Fitting a minibinder to a PadR family transcriptional regulator

A tryptophan on a strand is the landmark of this site on a PadR family transcriptional regulator. A proline and several charged residues lie nearby, along with a helix carrying tyrosine and histidine. The binding effects described here come from predicted structures, and neither the structures nor the effects were measured.

Target sequence: MADDLLQGTLDLLVLKVLALGPLHGYGIAQRIRQVSKEVLQVQQGSLYPALHRLEKRGWLTASWEESETGRPAKFYKLSAKGRKQLAEEEKTWARMSAAIALILQSAE

Starting minibinder sequence: SPEERRELEENIRSAVRIVVAKIRRRARAGLPATDEAIEDLEDILPIVAAYYPQFSLEEIKRVMRQALIEALAQ

Backbone model:
Amino acid sequence: MADDLLQGTLDLLVLKVLALGPLHGYGIAQRIRQVSKEVLQVQQGSLYPALHRLEKRGWLTASWEESETGRPAKFYKLSAKGRKQLAEEEKTWARMSAAIALILQSAE
Amino acid sequence: SPEERRELEENIRSAVRIVVAKIRRRARAGLPATDEAIEDLEDILPIVAAYYPQFSLEEIKRVMRQALIEALAQ
Repeated sequence: MADDLLQGTLDLLVLKVLALGPLHGYGIAQRIRQVSKEVLQVQQGSLYPALHRLEKRGWLTASWEESETGRPAKFYKLSAKGRKQLAEEEKTWARMSAAIALILQSAE
Repeated sequence: SPEERRELEENIRSAVRIVVAKIRRRARAGLPATDEAIEDLEDILPIVAAYYPQFSLEEIKRVMRQALIEALAQ
């Protein structure tokens, strides 16, 4: 239950940052950290299993390429199926976060 | 599993082709290629290992070595 929530949250964040363009794994983690203003830290031990899972579901595609430094890196990009899934997950998150906010802001 | 092993091999083969292409470009330019190739393989290894925790590091290294030999033979 807690693992499902954490996993689903990471998957959403990965899909979201890839909607802006392809990134390699380190770039994905860095983007999450940057956009969240350092609130969210993503460990490699959590990130790469999530990337593998999303690739197997067909929500992202991956290829080995030379990075901007000339070093090999595995780049990920959002597939058409992944874009559709992202839209559904954003709707679910919006509904869920609004519900949580109502509870947290309710009169004591 | 045999399907997971085949997936591992394809992933590694794709990464190794990047390394071999760089080796060949540097060789044609008369430049040393060995140190950079070693660094590239060291970058690839932890990424693949994180993808496939069901395989030992030694097994992944063996697959990488075989892929490198095969790619260089072409």

The starting binder faced the site with two helices. Its Asn11, Ala15, Ile18, Ile44 and Ile47 surrounded the target's Trp64, while its Tyr51 and Tyr52 met the target's helix. Each trial made substitutions in the best binder so far, called the parent, and was compared with it.

The first trial, I47P/Y52F, was predicted to be beneficial. In the binder's second helix, Pro47 kept isoleucine's contact with target Tyr48 but lost Trp64. In the following loop, Phe52 rested against target His52 as tyrosine had, and binder Glu7 gained a hydrogen bond to that histidine. Neither substitution could be credited alone, and both passed into the new parent.

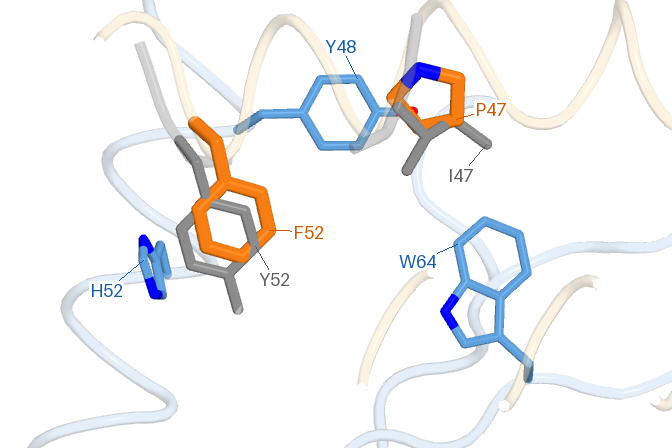
I47P/Y52F beside target Tyr48, His52 and Trp64, with old side chains gray, new ones orange and target residues blue. Only one of the repeated predictions is pictured each time, with dashes for its possible hydrogen bonds; only those that persist from model to model count as bonds in the text.

With Y51Q/F52H, the modelled interaction got weaker. Binder Tyr51 had touched target Tyr48, Leu51, His52, Lys74 and Tyr76 and hydrogen-bonded to Glu55. Glutamine formed hydrogen bonds to Lys74 and Tyr76 but lost Leu51 and Glu55. The binder's new histidine only grazed target His52, suggesting that the more polar ring was a poorer partner than phenylalanine.

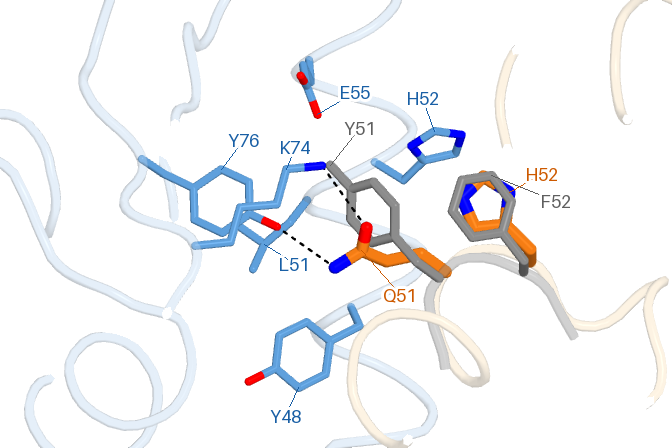
Y51Q/F52H near target Tyr48, Leu51, His52, Glu55, Lys74 and Tyr76.

The predicted effect of E7L/S14K/I18V, all in the first helix, was negative. Leucine could not reproduce binder Glu7's hydrogen bond to target His52 or its salt bridge with Lys56, a plausible cause. Binder Lys14 also made less contact with target Trp64 than serine had, whereas Val18 kept all of isoleucine's partners.

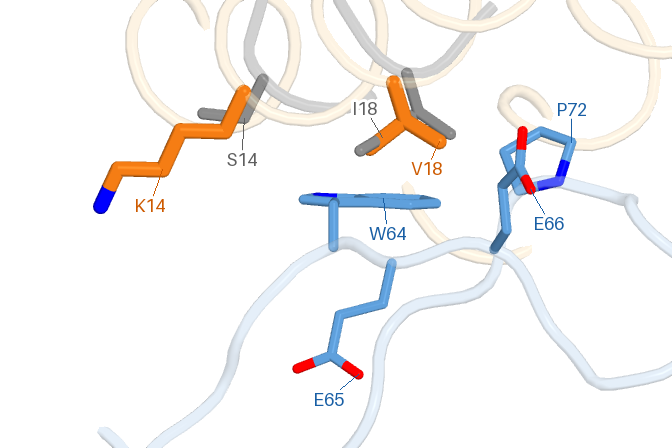
I18V and S14K near target Trp64, Glu65, Glu66 and Pro72.

E39Q/I44M/Y51K was predicted to be strongly deleterious. The binder could no longer be placed reliably, so the new contacts were unknown. In the parent, Glu39 had only brushed target Arg71, while Ile44 lay against target Trp64 and Pro72. Methionine may have fitted there poorly, or the binder's new lysine may have been repelled by target Lys74.

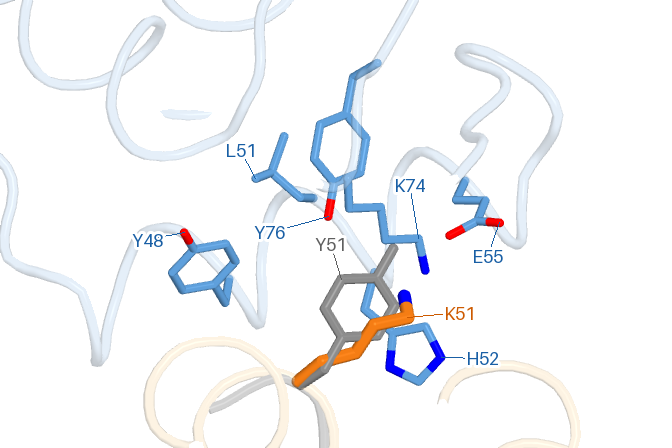
Y51K laid onto the parent's pose, near target Tyr48, His52, Glu55 and Lys74.

E39A/F52S weakened the modelled interaction. Binder Ala39, in the second helix, made a backbone hydrogen bond with target Arg71, but Ser52 lost phenylalanine's contact with target His52. Binder Glu7's hydrogen bond to that histidine also disappeared. Serine was probably too small to replace the ring.

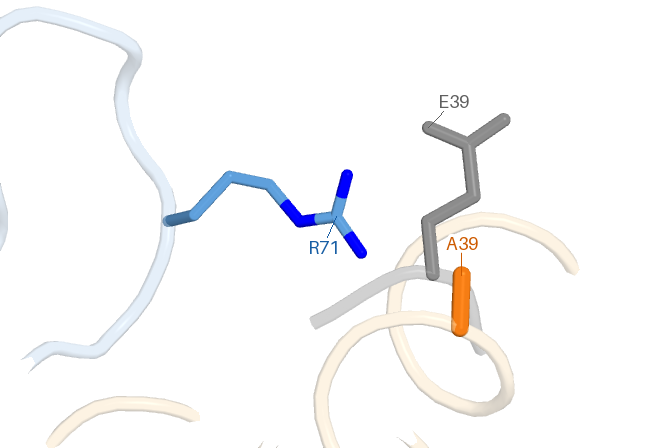
E39A beside target Arg71.

For E7Q/D43P, the predicted effect was negative. Binder Gln7 lost glutamate's contacts with target His52 and Lys56, and Pro43 merely leaned on target Arg71 where aspartate had formed a salt bridge. Both substitutions removed an acid facing a basic residue, and proline may also have strained the second helix.

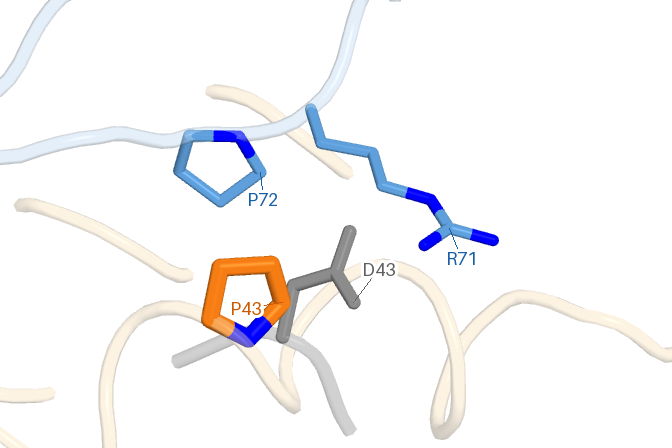
D43P beside target Arg71 and Pro72.

The modelled interaction became much weaker with N11S/K22I, both in the first helix. Binder Asn11 had hydrogen-bonded to target Trp64 and Lys74, which the shorter serine scarcely reached. Ile22 touched target Glu66, Arg71 and Pro72 but lacked lysine's hydrogen bond to the Gly70 backbone. Binder Glu7's polar contacts vanished too, and the added nonpolar contact apparently did not compensate.

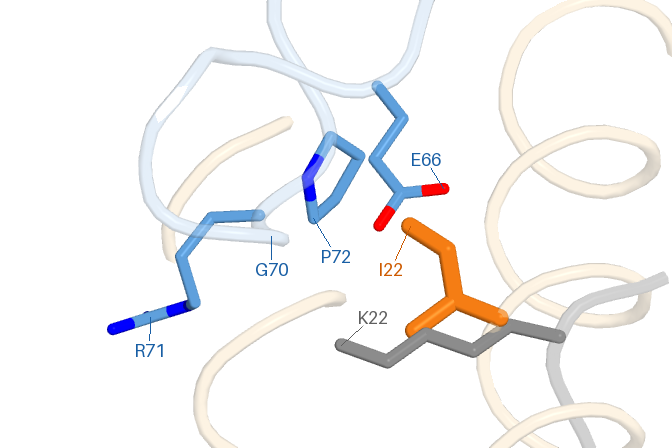
K22I near target Glu66, Gly70, Arg71 and Pro72.

A15G/P47S had a large negative predicted effect and left the binder's placement uncertain. In the parent, Ala15 had touched target Trp64 and Pro47 had touched target Tyr48. Both substitutions removed nonpolar surface facing an aromatic ring, and glycine may also have loosened the first helix.

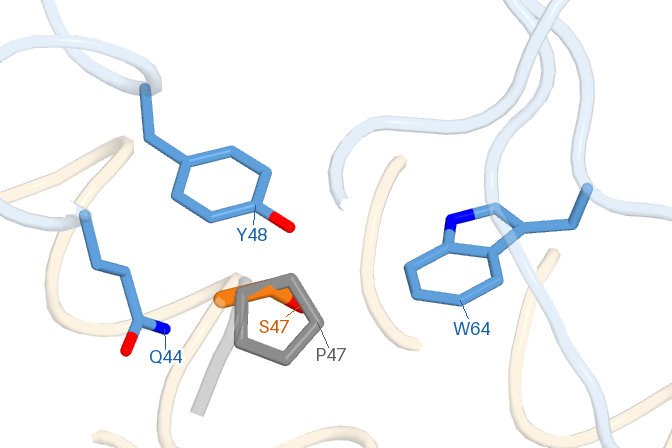
P47S near target Gln44, Tyr48 and Trp64.

N11D/T34E/P47I was predicted to be beneficial. Binder Asp11 kept asparagine's hydrogen bonds to target Trp64, settled against that residue, and turned the hydrogen bond with target Lys74 into a salt bridge. Restoring binder Ile47 recovered its Trp64 contact, while position 34 had no lasting target contact before or after. Charge pairing and better coverage of the tryptophan were both plausible reasons. All three substitutions were carried into the new parent.

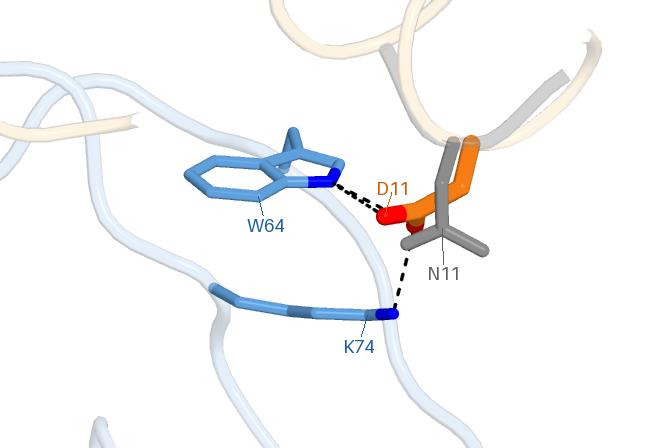
N11D beside target Trp64 and Lys74.

With E39K/I44V, the predicted effect was neutral, and the parent was retained. Binder position 39 kept its backbone hydrogen bond with target Arg71 despite the charge reversal, suggesting that its side chain mattered little. Val44, smaller than isoleucine but similarly branched, still reached target Trp64 and Pro72.

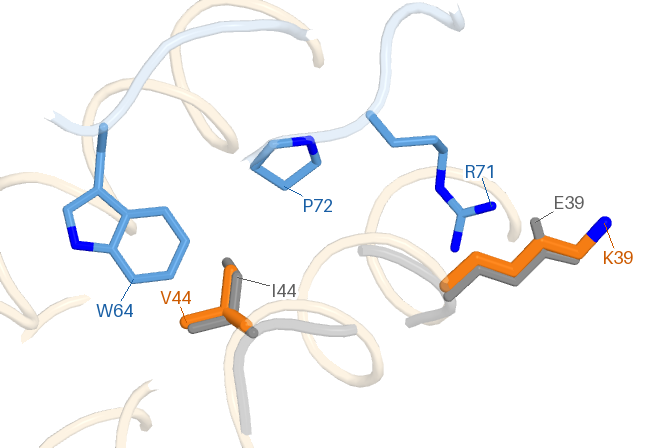
I44V/E39K near target Trp64, Arg71 and Pro72.

D11L/E39D/A50S made the modelled interaction much weaker. Binder Leu11 touched target Trp64 and Lys74 but had neither aspartate's hydrogen bonds nor its salt bridge. Asp39 lost the backbone hydrogen bond with target Arg71, while Ser50 stayed against target Tyr48 as alanine had. The loss of polar pairing at position 11 seemed the likeliest cause.

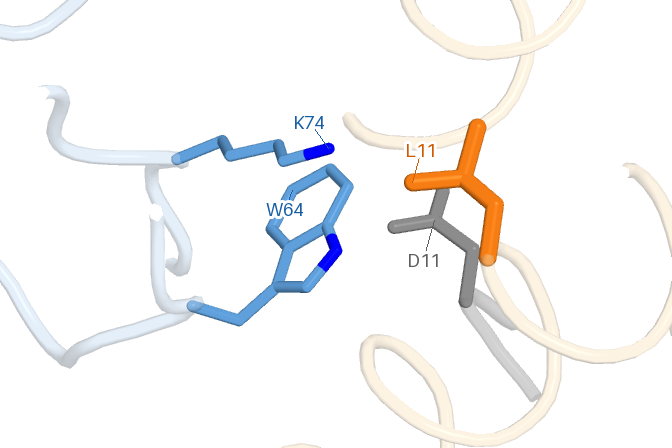
D11L beside target Trp64 and Lys74.

A50G/Y51A was predicted to be neutral, leaving the parent in place. Binder Gly50 only skimmed target Tyr48 and Pro49, and Ala51 retained just His52 among tyrosine's target partners. Binder Val48 gained contact with target Trp64, but the contacts did not really explain why losing so much cost so little.

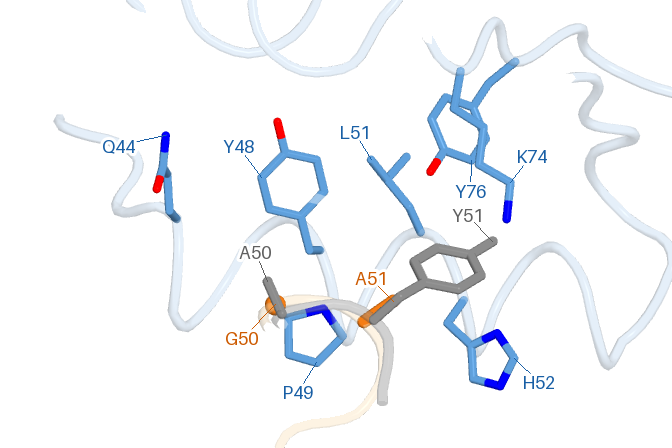
Y51A/A50G near target Tyr48, Pro49, His52 and Tyr76.

A50G/Y51A/V63A also left the modelled interaction about unchanged and was not kept. Binder positions 50 and 51 shed the same contacts as before. Position 63, in the binder's third helix, stayed clear of the target as either valine or alanine, consistent with that addition making no evident difference.

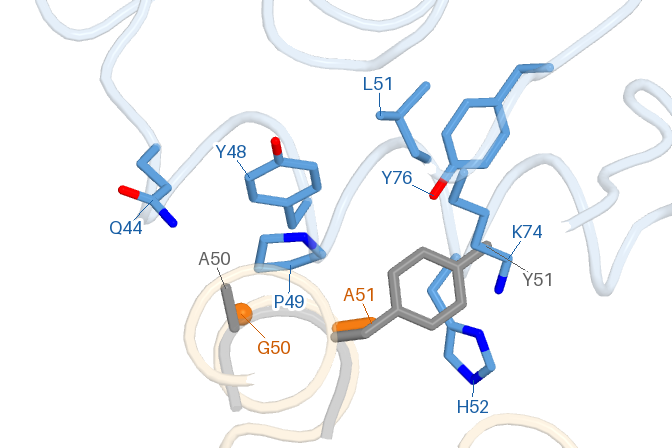
Y51A and A50G near target Tyr48, Leu51, His52 and Lys74.

For I18V/I23L, the prediction was neutral, so the parent stood. Binder Val18 preserved isoleucine's contacts with target Trp64, Glu65 and Pro72, and neither residue at binder position 23 engaged the target. The smaller branched side chain appeared sufficient beside the tryptophan.

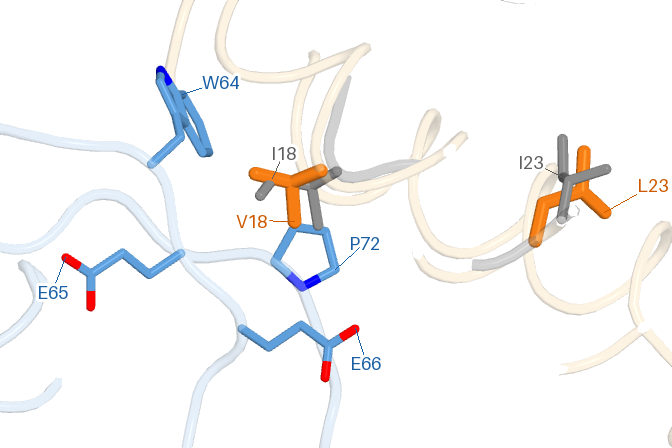
I18V/I23L with target Trp64, Glu65, Glu66 and Pro72.

I18V/Y51A was predicted to be neutral and was set aside. Binder Val18 again kept its partners, while Ala51 only glanced off target Tyr48, Pro49 and His52. Tyrosine's many contacts therefore seemed to contribute little overall, which cautioned against blaming its removal alone for earlier losses.

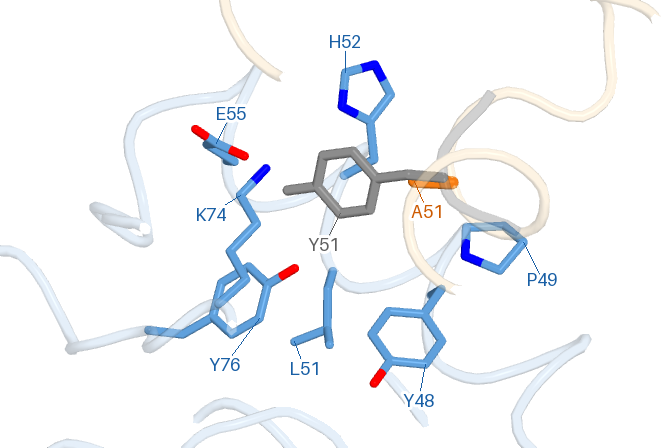
Y51A near target Tyr48, Pro49, His52, Glu55 and Tyr76.

The predicted effect of E7Q/K22E was strongly negative, and the binder shifted on the target. Binder Gln7 lost the bonds to target His52 and Lys56, while Glu22 lost lysine's contacts with target Glu66 and the Gly70 backbone. Glutamate could not donate that backbone hydrogen bond and may have been repelled by Glu66.

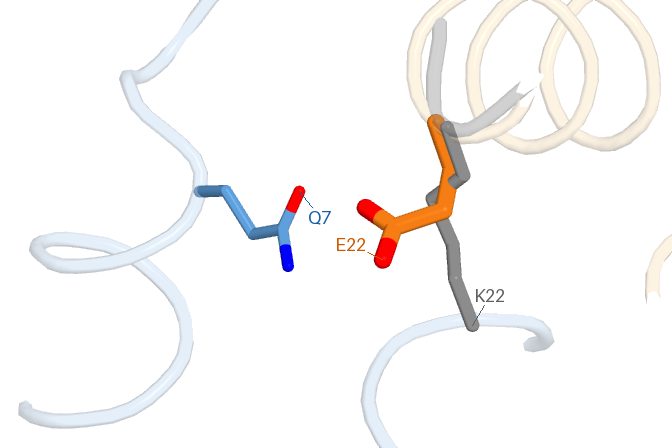
K22E with the parent laid onto the new pose, showing target Gln7.

D11N/Y51F/F52Y was predicted to be strongly deleterious. Binder Asn11 kept the hydrogen bonds to target Trp64 but lost the Lys74 salt bridge. Phe51 lacked tyrosine's hydrogen bond to target Glu55, and Tyr52 still touched target His52. Since alanine was tolerated at 51, undoing the earlier substitutions at 11 and 52 was the likelier explanation, though their shares remained unknown.

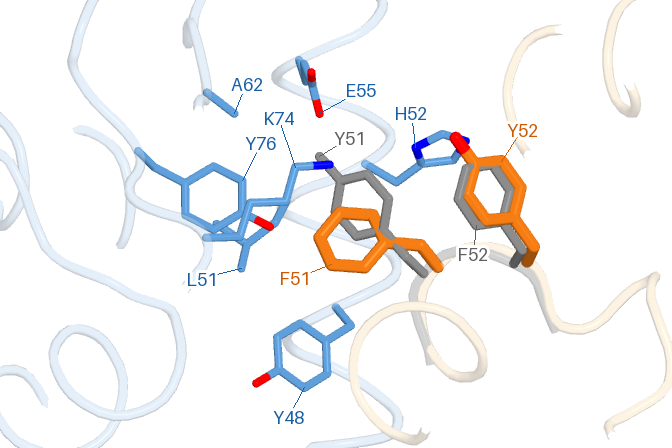
Y51F/F52Y near target Tyr48, Leu51, His52, Glu55 and Tyr76.

E7A/E39A/F52M gave a weaker modelled interaction. Binder Ala39 preserved the backbone hydrogen bond with target Arg71, but Ala7 lost target His52 and Lys56, and flexible Met52 did not stay against the histidine as phenylalanine had. Losing both of these contacts with the target's helix plausibly explained the result.

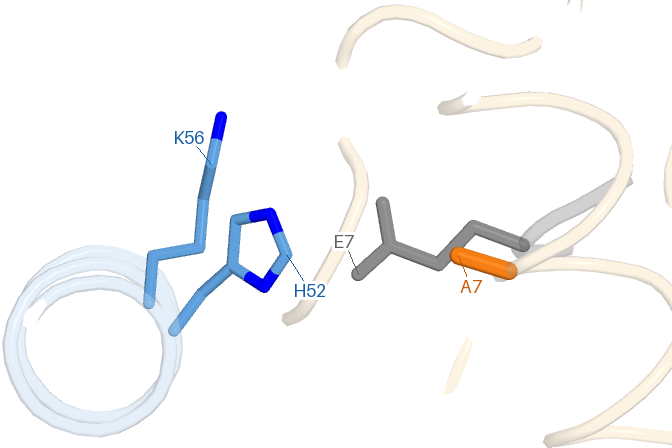
E7A beside target His52 and Lys56.

The best design overall came from the ninth trial. It differed from the start by N11D/T34E/Y52F, with position 47 back to isoleucine. Its modelled interaction was much stronger than the starting binder's, and its interface was predicted with confidence.

Final minibinder sequence: SPEERRELEEDIRSAVRIVVAKIRRRARAGLPAEDEAIEDLEDILPIVAAYFPQFSLEEIKRVMRQALIEALAQ

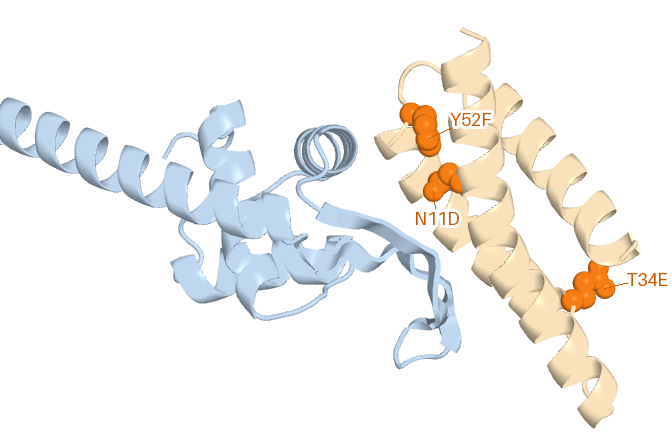
The final complex, with the target pale blue, the binder pale orange and side chains differing from the start as orange spheres.

The predictions favor a nonpolar cradle for the target's Trp64 and neighboring Pro72 and Tyr48, built from binder Ala15, Ile18, Ile44 and Ile47, with valine acceptable at 18 or 44. Around it they favor complementary charges: binder Asp11 for target Lys74 and Trp64, Glu7 for target Lys56 and His52, Asp40 and Asp43 for target Arg71, and Lys22 and Arg25 toward target Glu66, with the lysine also reaching the Gly70 backbone. Phenylalanine is preferred at binder position 52, against the target's histidine.

These preferences are inferences from combined substitutions, and Arg25 and Asp40 were never varied. Binder positions 39, 50 and 51 appear more forgiving, though only some replacements were tolerated. The predictions argue against removing the acids at 7 and 11, replacing Lys22 with a nonpolar or acidic residue, or giving up the phenyl ring at 52. More tentatively, they disfavor glycine at 15, proline at 43, methionine at 44, serine at 47 and lysine at 51.